Mutating a nanobody against Shewanella denitrificans avidin

The target is the avidin/streptavidin protein of Shewanella denitrificans.

Target sequence: MAMAQELTAMSAWVNQDGSTLYINSINAQGELTGSYINRAAGFACQNSPYPVNGWVFGTAISFSTKWLNSVESCNSITSWSGFYINTGGQGKISTLWQLVVNGSSSPSQILKGQDVFSQTSA

Starting nanobody, numbered sequentially along the chain: EVQLVESGGGLVQAGGSLRLSCVASGITISNETLAWYRQPPGNERDWVATIIFEFTDYADSVKGRFTVSRDNAKNTLYLQMNSLEPEDTATYYCWDLSGDIWGQGTLVTVSS

All structures and effects on binding described here are computed estimates, and none has been tested by experiment.

The first mutant combines W95Y and D100Y, which are predicted to render the binder far less potent at binding the target. In the starting CDR3, Trp95 rests against target Pro49 and Asn69, while Asp100 hydrogen-bonds to the backbone and side chain of target Ser70. The mutant cannot be placed reliably, so the tyrosines' contacts are unknown and either could be responsible. The starting sequence remains the working design.

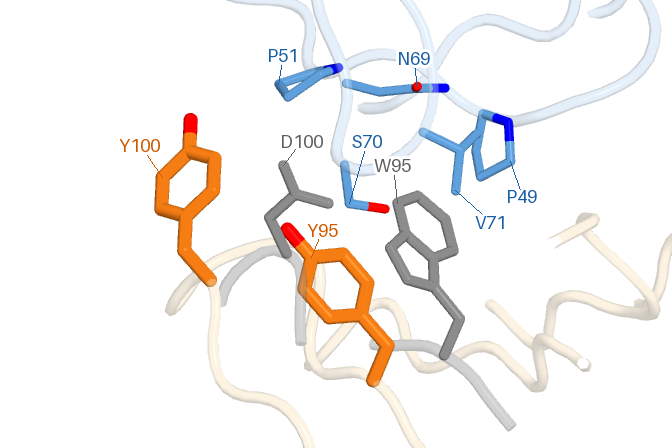
W95Y and D100Y near target Pro49, Asn69 and Ser70, with old side chains gray, new ones orange and target residues blue. Here and below, any dashes link polar atoms that lie close in one sampled model; the text follows the consensus of the predictions, so the two can differ.

With F53V and L97T installed, the nanobody is expected to prove a much inferior binder. Its Phe53 in CDR2 normally touches target Met10, and its Leu97 in CDR3 covers target Ser35, Pro49, Tyr50 and Pro51. Both replacements offer less nonpolar surface, a plausible cost, although no dependable complex emerges to confirm it.

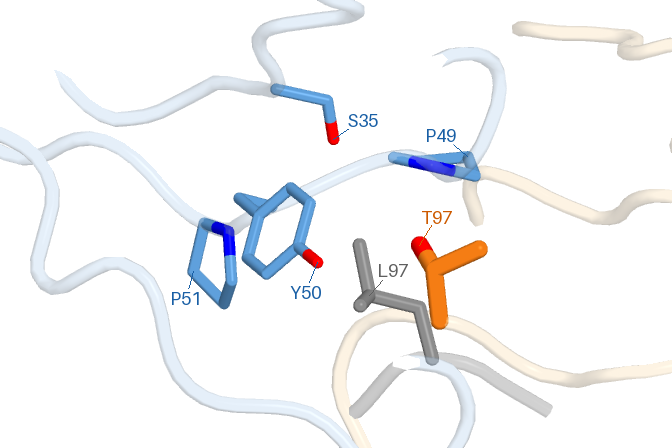
L97T beside target Ser35, Pro49, Tyr50 and Pro51.

The thing to know about F55W is that it weakens the modeled interaction with the target. In CDR2, Phe55 lies among target Ser11, Ala12, Tyr22, Ser121 and Ala122. Tryptophan keeps most of these neighbors but loses Ser121, and binder Trp47 loses contact with target Arg39. The larger ring apparently fits this site less well, and phenylalanine stays.

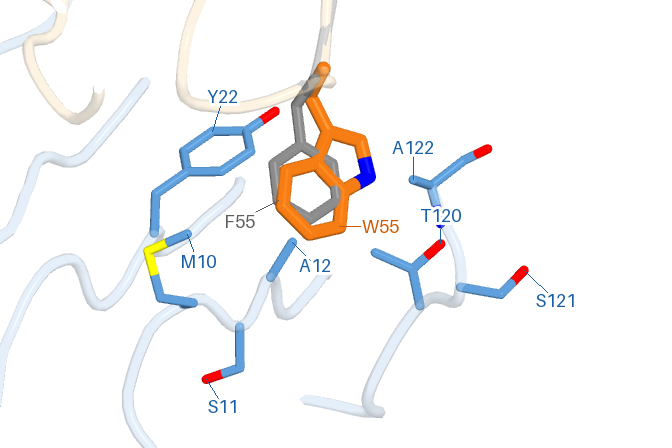
F55W among target Ser11, Ala12, Tyr22, Ser121 and Ala122.

Against the target, the T56P form is predicted to perform worse than the working design. Neither residue at this CDR2 position makes lasting contact with the target, so contacts do not explain the result. Proline restricts the backbone and might disturb the binder's neighboring Phe55 and Asp57.

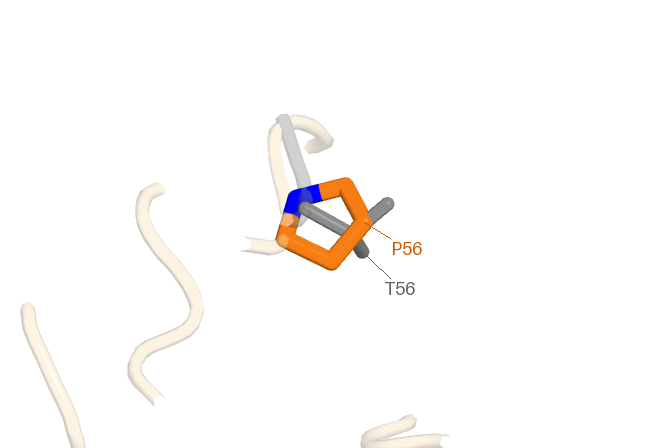
T56P, with no target residue near enough to be drawn.

Computed binding after T33N and W95N is worse than that of the working design. In CDR1, Thr33 hydrogen-bonds to target Ser35 and touches Pro49; Asn33 bonds to both Ser35 and Asn24 but leaves the proline. Binder Asn95 only grazes target Ser70, giving up the tryptophan's packing against Pro49 and Asn69. Framework contacts shift, and binder Asp100 loses its bond to the Ser70 backbone. The added polar contact seems not to repay these losses.

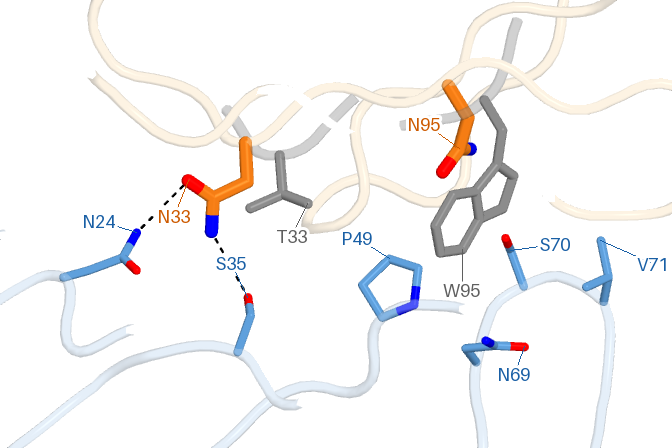
T33N and W95N with target Asn24, Ser35, Pro49, Asn69 and Ser70.

Next to the working design, the variant with S30D and D57V is predicted to bind the target worse. Position 30 in CDR1 has no stable target contact in either form. In CDR2, Asp57 forms a salt bridge with target Arg39, whereas valine merely brushes Tyr22, Ile37 and Arg39. Binder Trp47 also loses Arg39, and Phe55 loses target Ser11. Removal of the charge pair is the likelier cause.

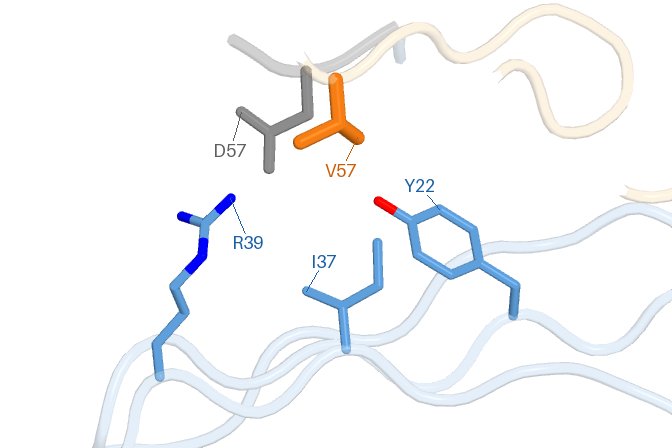
D57V near target Tyr22, Ile37 and Arg39.

Together, I52Y and L97Y render the binder far less potent in the prediction. Ile52 in CDR2 ordinarily sits against target Tyr22, and binder Leu97 against the patch around target Pro49. Bulky phenol rings could crowd either site, but without a credible model of this complex that remains a guess. The working design is still the starting sequence.

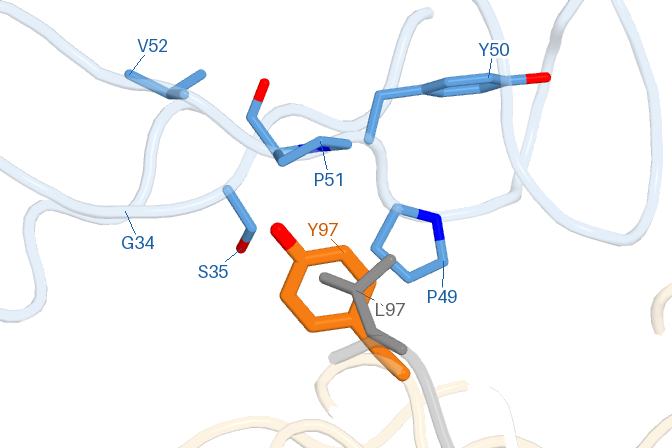
L97Y beside target Gly34, Ser35, Pro49, Tyr50 and Pro51.

With S30D and I52V installed, the nanobody is expected to prove a superior binder. Asp30 makes no persistent target contact, and the smaller Val52 still meets target Tyr22. Nearby, binder Thr33 gains packing against target Ser35, Phe53 against Ile23, and Phe55 against Thr120, although Asp100 loses its bond to the target Ser70 backbone. Trimming position 52 may let CDR2 settle closer, but neither mutation is tested alone. Both enter the working design.

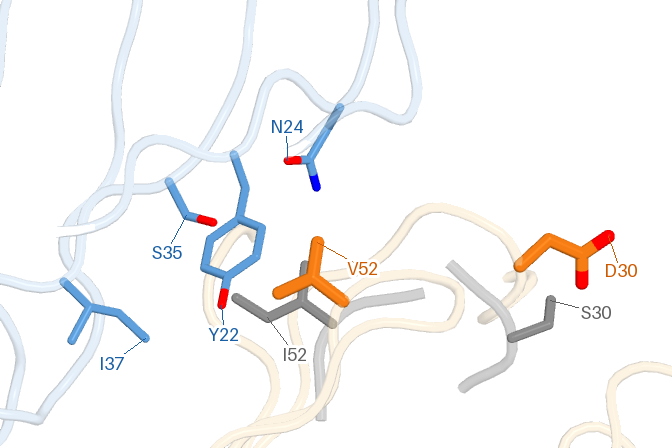
I52V and S30D with target Tyr22, Asn24, Ser35 and Ile37.

The thing to know about L97W is that it leaves the predicted strength of the interaction about the same. Tryptophan covers the same target residues as leucine and adds a hydrogen bond to the Pro49 backbone, while binder Trp95 reaches target Val71. In exchange, CDR1 loses hydrogen bonds from the Asn31 backbone to target Asn24 and from Thr33 to target Asn24 and Ser35. These changes may cancel, and Leu97 is retained.

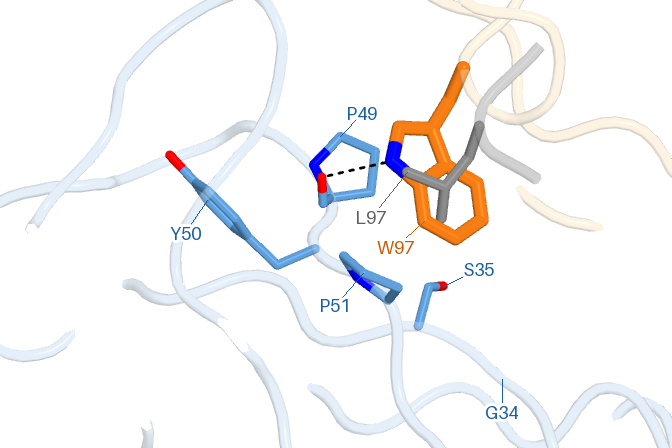
L97W beside target Gly34, Ser35, Pro49, Tyr50 and Pro51.

Against the target, the form carrying E32N and D57V is computed to perform worse than the working design. Position 32 in CDR1 only skims target Asn24 before and after. Val57 again removes the salt bridge to target Arg39, while binder Phe53 gains a contact with target Ser11. That D57V loses with different partner mutations suggests the charge pair matters.

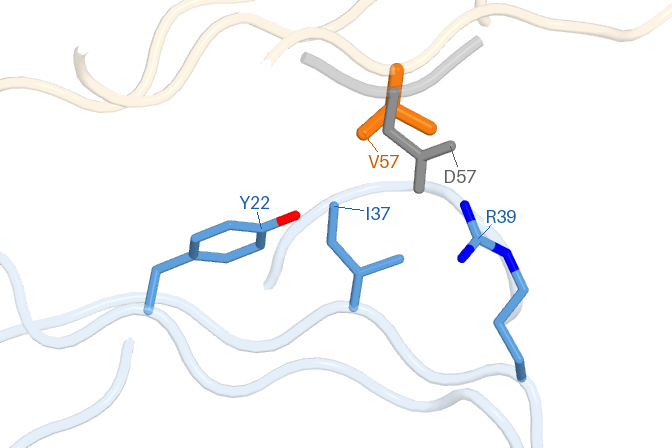
D57V with target Tyr22, Ile37 and Arg39.

Predicted binding after E54Y and L97Y is worse than that of the working design. In CDR2, Glu54 has marginal contact with target Ala122, and Tyr54 finds no steady partner. Binder Tyr97 keeps leucine's packing and hydrogen-bonds to the target Gly34 backbone, while the CDR1 bonds to Asn24 and Ser35 disappear. L97W loses those same bonds without a net penalty, so their loss alone does not explain this result.

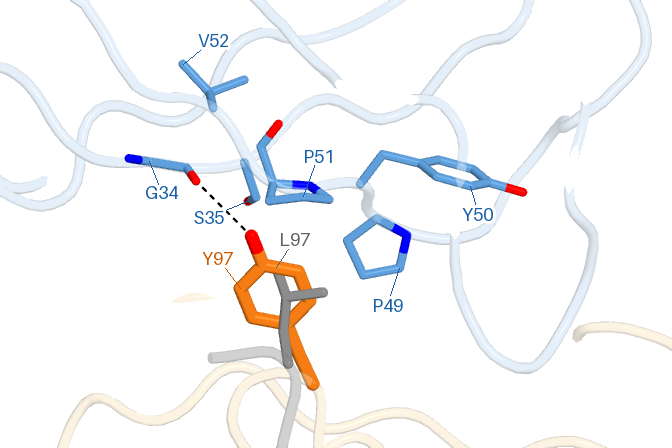
L97Y among target Gly34, Ser35, Pro49, Tyr50 and Pro51.

Next to the working design, the variant with F55Q and D57Y is expected to bind far worse. It replaces the binder ring that lies against target Ala12, Tyr22 and their neighbors with a polar amide, and removes the negative charge facing target Arg39. No reliable bound arrangement is found, plausibly because CDR2 gives up both its broad packing and its salt bridge.

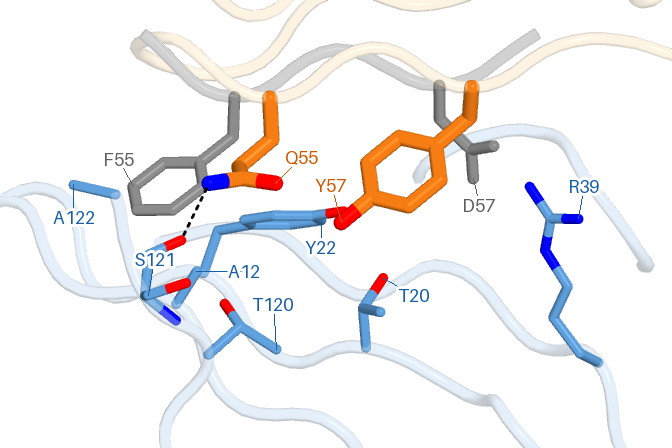
F55Q and D57Y near target Ala12, Tyr22, Arg39 and Ala122.

L97F and G99F, both in CDR3, are predicted to render the binder more potent at binding the target. Phe97 covers target Ser35, Pro49, Tyr50 and Pro51 as leucine does, and position 99 has no stable target contact either way. Binder Asn31 gains packing against target Met10, Trp95 against Val71, and Asp100 against Asn69, while the CDR1 hydrogen bonds to Asn24 and Ser35 are lost. Replacing glycine may stiffen the loop, or Phe97 may reseat it. The pair is carried forward together.

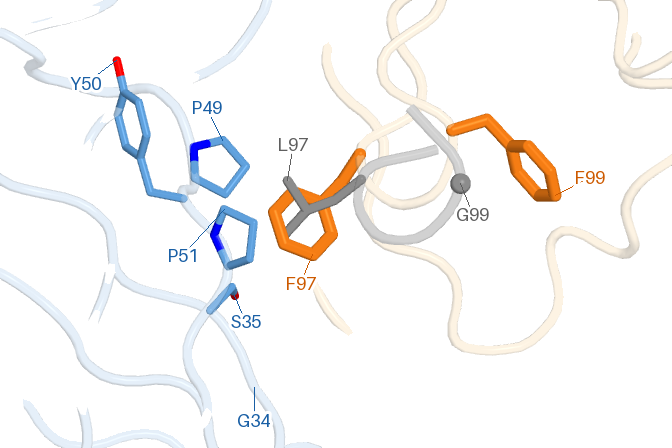
L97F and G99F with target Ser35, Pro49, Tyr50 and Pro51.

With N31Y and F53Y installed, the nanobody is modeled as an inferior binder. Tyr31 in CDR1 touches target Met10, as the asparagine does. Binder Tyr53 gains hydrogen bonds to the backbone and side chain of target Asn24 but loses phenylalanine's packing against Tyr22 and Ile23. Satisfying the hydroxyl may pull the ring from a better position, though Tyr31 could also contribute.

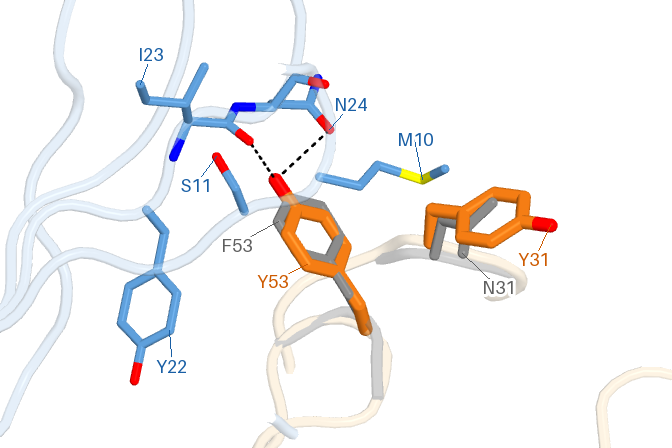
F53Y and N31Y near target Met10, Tyr22, Ile23 and Asn24.

The thing to know about V52F with F55I is that the pair greatly weakens the predicted interaction. Binder Val52 and Phe55 both lean on target Tyr22, and the mutant yields no trustworthy placement. A ring at 52 may be too large, echoing the mutant containing I52Y, while branched isoleucine may fail to fill the space of the flat ring at 55.

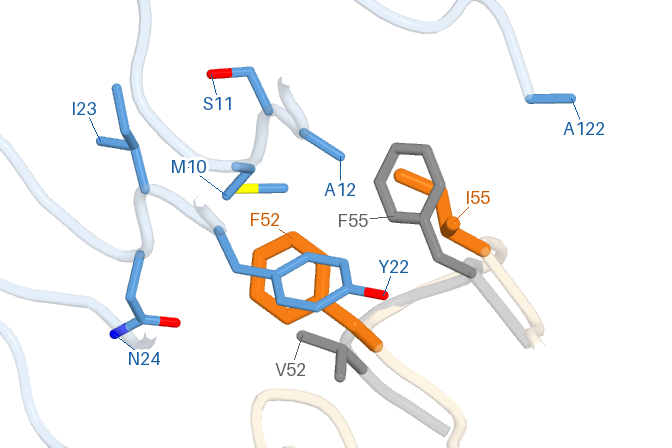
F55I and V52F among target Ser11, Ala12, Tyr22, Asn24 and Ala122.

Against the target, the F97M form is predicted to perform better than the working design. Methionine keeps the contacts with target Ser35, Pro49, Tyr50 and Pro51. Elsewhere, binder Asn31 leaves target Met10, Trp47 leaves Arg39, and Trp95 loses a hydrogen bond to Ser70, so the contacts offer no clear reason for the gain. A flexible nonpolar chain may follow this surface more closely than a rigid ring. Met97 joins the working design.

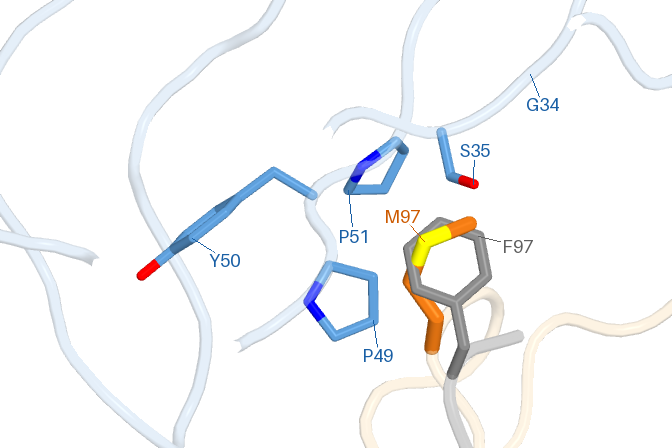
F97M beside target Ser35, Pro49, Tyr50 and Pro51.

Computed binding after D100S is far worse than that of the working design. Asp100 in CDR3 rests against target Asn69 and Ser70 and hydrogen-bonds to both the backbone and side chain of Ser70. Ser100 bonds to that residue only through its own backbone. New contacts from binder Thr50 to target Ile37 and from Trp95 to Ser70 do not compensate. This isolated change suggests that the carboxylate secures the target loop, and Asp100 stays.

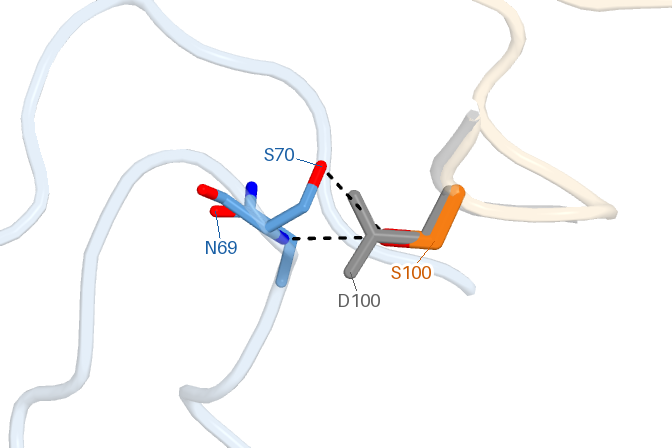
D100S with target Asn69 and Ser70.

Next to the working design, the variant with T33N and F55E is predicted to bind far worse. Binder Thr33 normally touches target Pro49, while Phe55 occupies the uncharged site around target Ala12 and Tyr22. Burying a glutamate there would probably be costly, but the modeled complex is too uncertain to show either new residue's contacts. Neither mutation is kept.

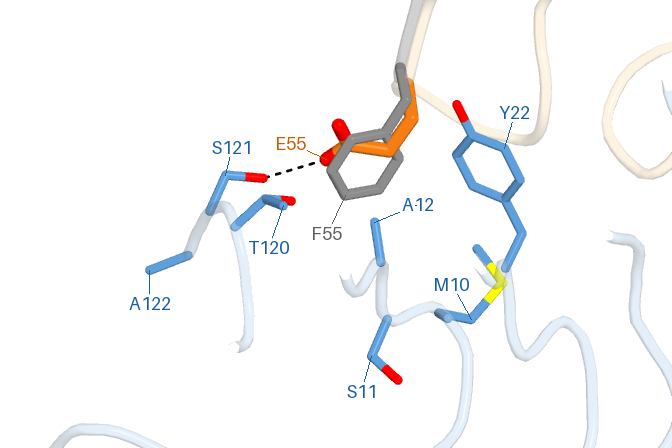
F55E among target Ser11, Ala12, Tyr22, Ser121 and Ala122.

The best design overall carries S30D, I52V, L97M and G99F relative to the start. It is predicted to bind far better than the starting nanobody, and its interface is modeled with confidence.

Final sequence: EVQLVESGGGLVQAGGSLRLSCVASGITIDNETLAWYRQPPGNERDWVATIVFEFTDYADSVKGRFTVSRDNAKNTLYLQMNSLEPEDTATYYCWDMSFDIWGQGTLVTVSS

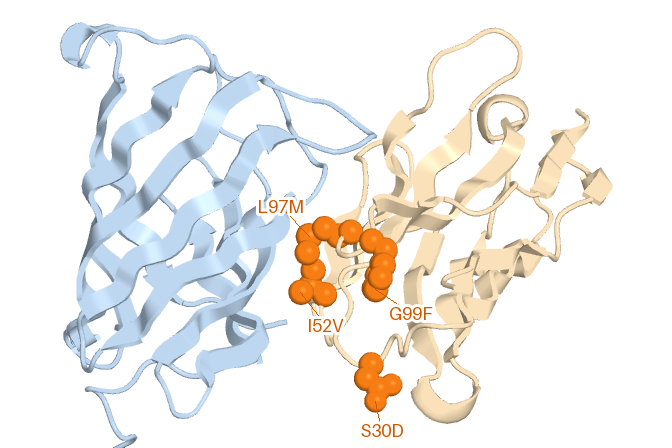
The whole final complex, with the target pale blue, the binder pale orange and side chains that differ from the start as orange spheres.

For this target, the predictions favor closely fitted nonpolar side chains supported by well-placed aspartates. In CDR2, that means a compact valine at 52 against target Tyr22, phenylalanine at 53 against Met10, Ile23 and Asn24, phenylalanine at 55 in the site around Ala12 and Tyr22, and aspartate at 57 opposite Arg39. In CDR3, they favor tryptophan at 95 against target Pro49, Asn69 and Val71, flexible methionine at 97 over Ser35 and Pro49 to Pro51, and aspartate at 100 bonded to Ser70. Binder Thr33 and the framework residues Tyr37, Trp47 and Trp102 complete the interface. Asp30 and Phe99 accompany improvements without steady target contacts, and their own contributions are unresolved.

Single mutations argue against serine at binder position 100, tryptophan at 55 and proline at 56. With less certainty, paired mutations argue against rings at 52, nonaromatic residues at 55, loss of the charge at 57 and smaller residues at 95. The predictions also give little reason to trade established packing for an extra hydrogen bond.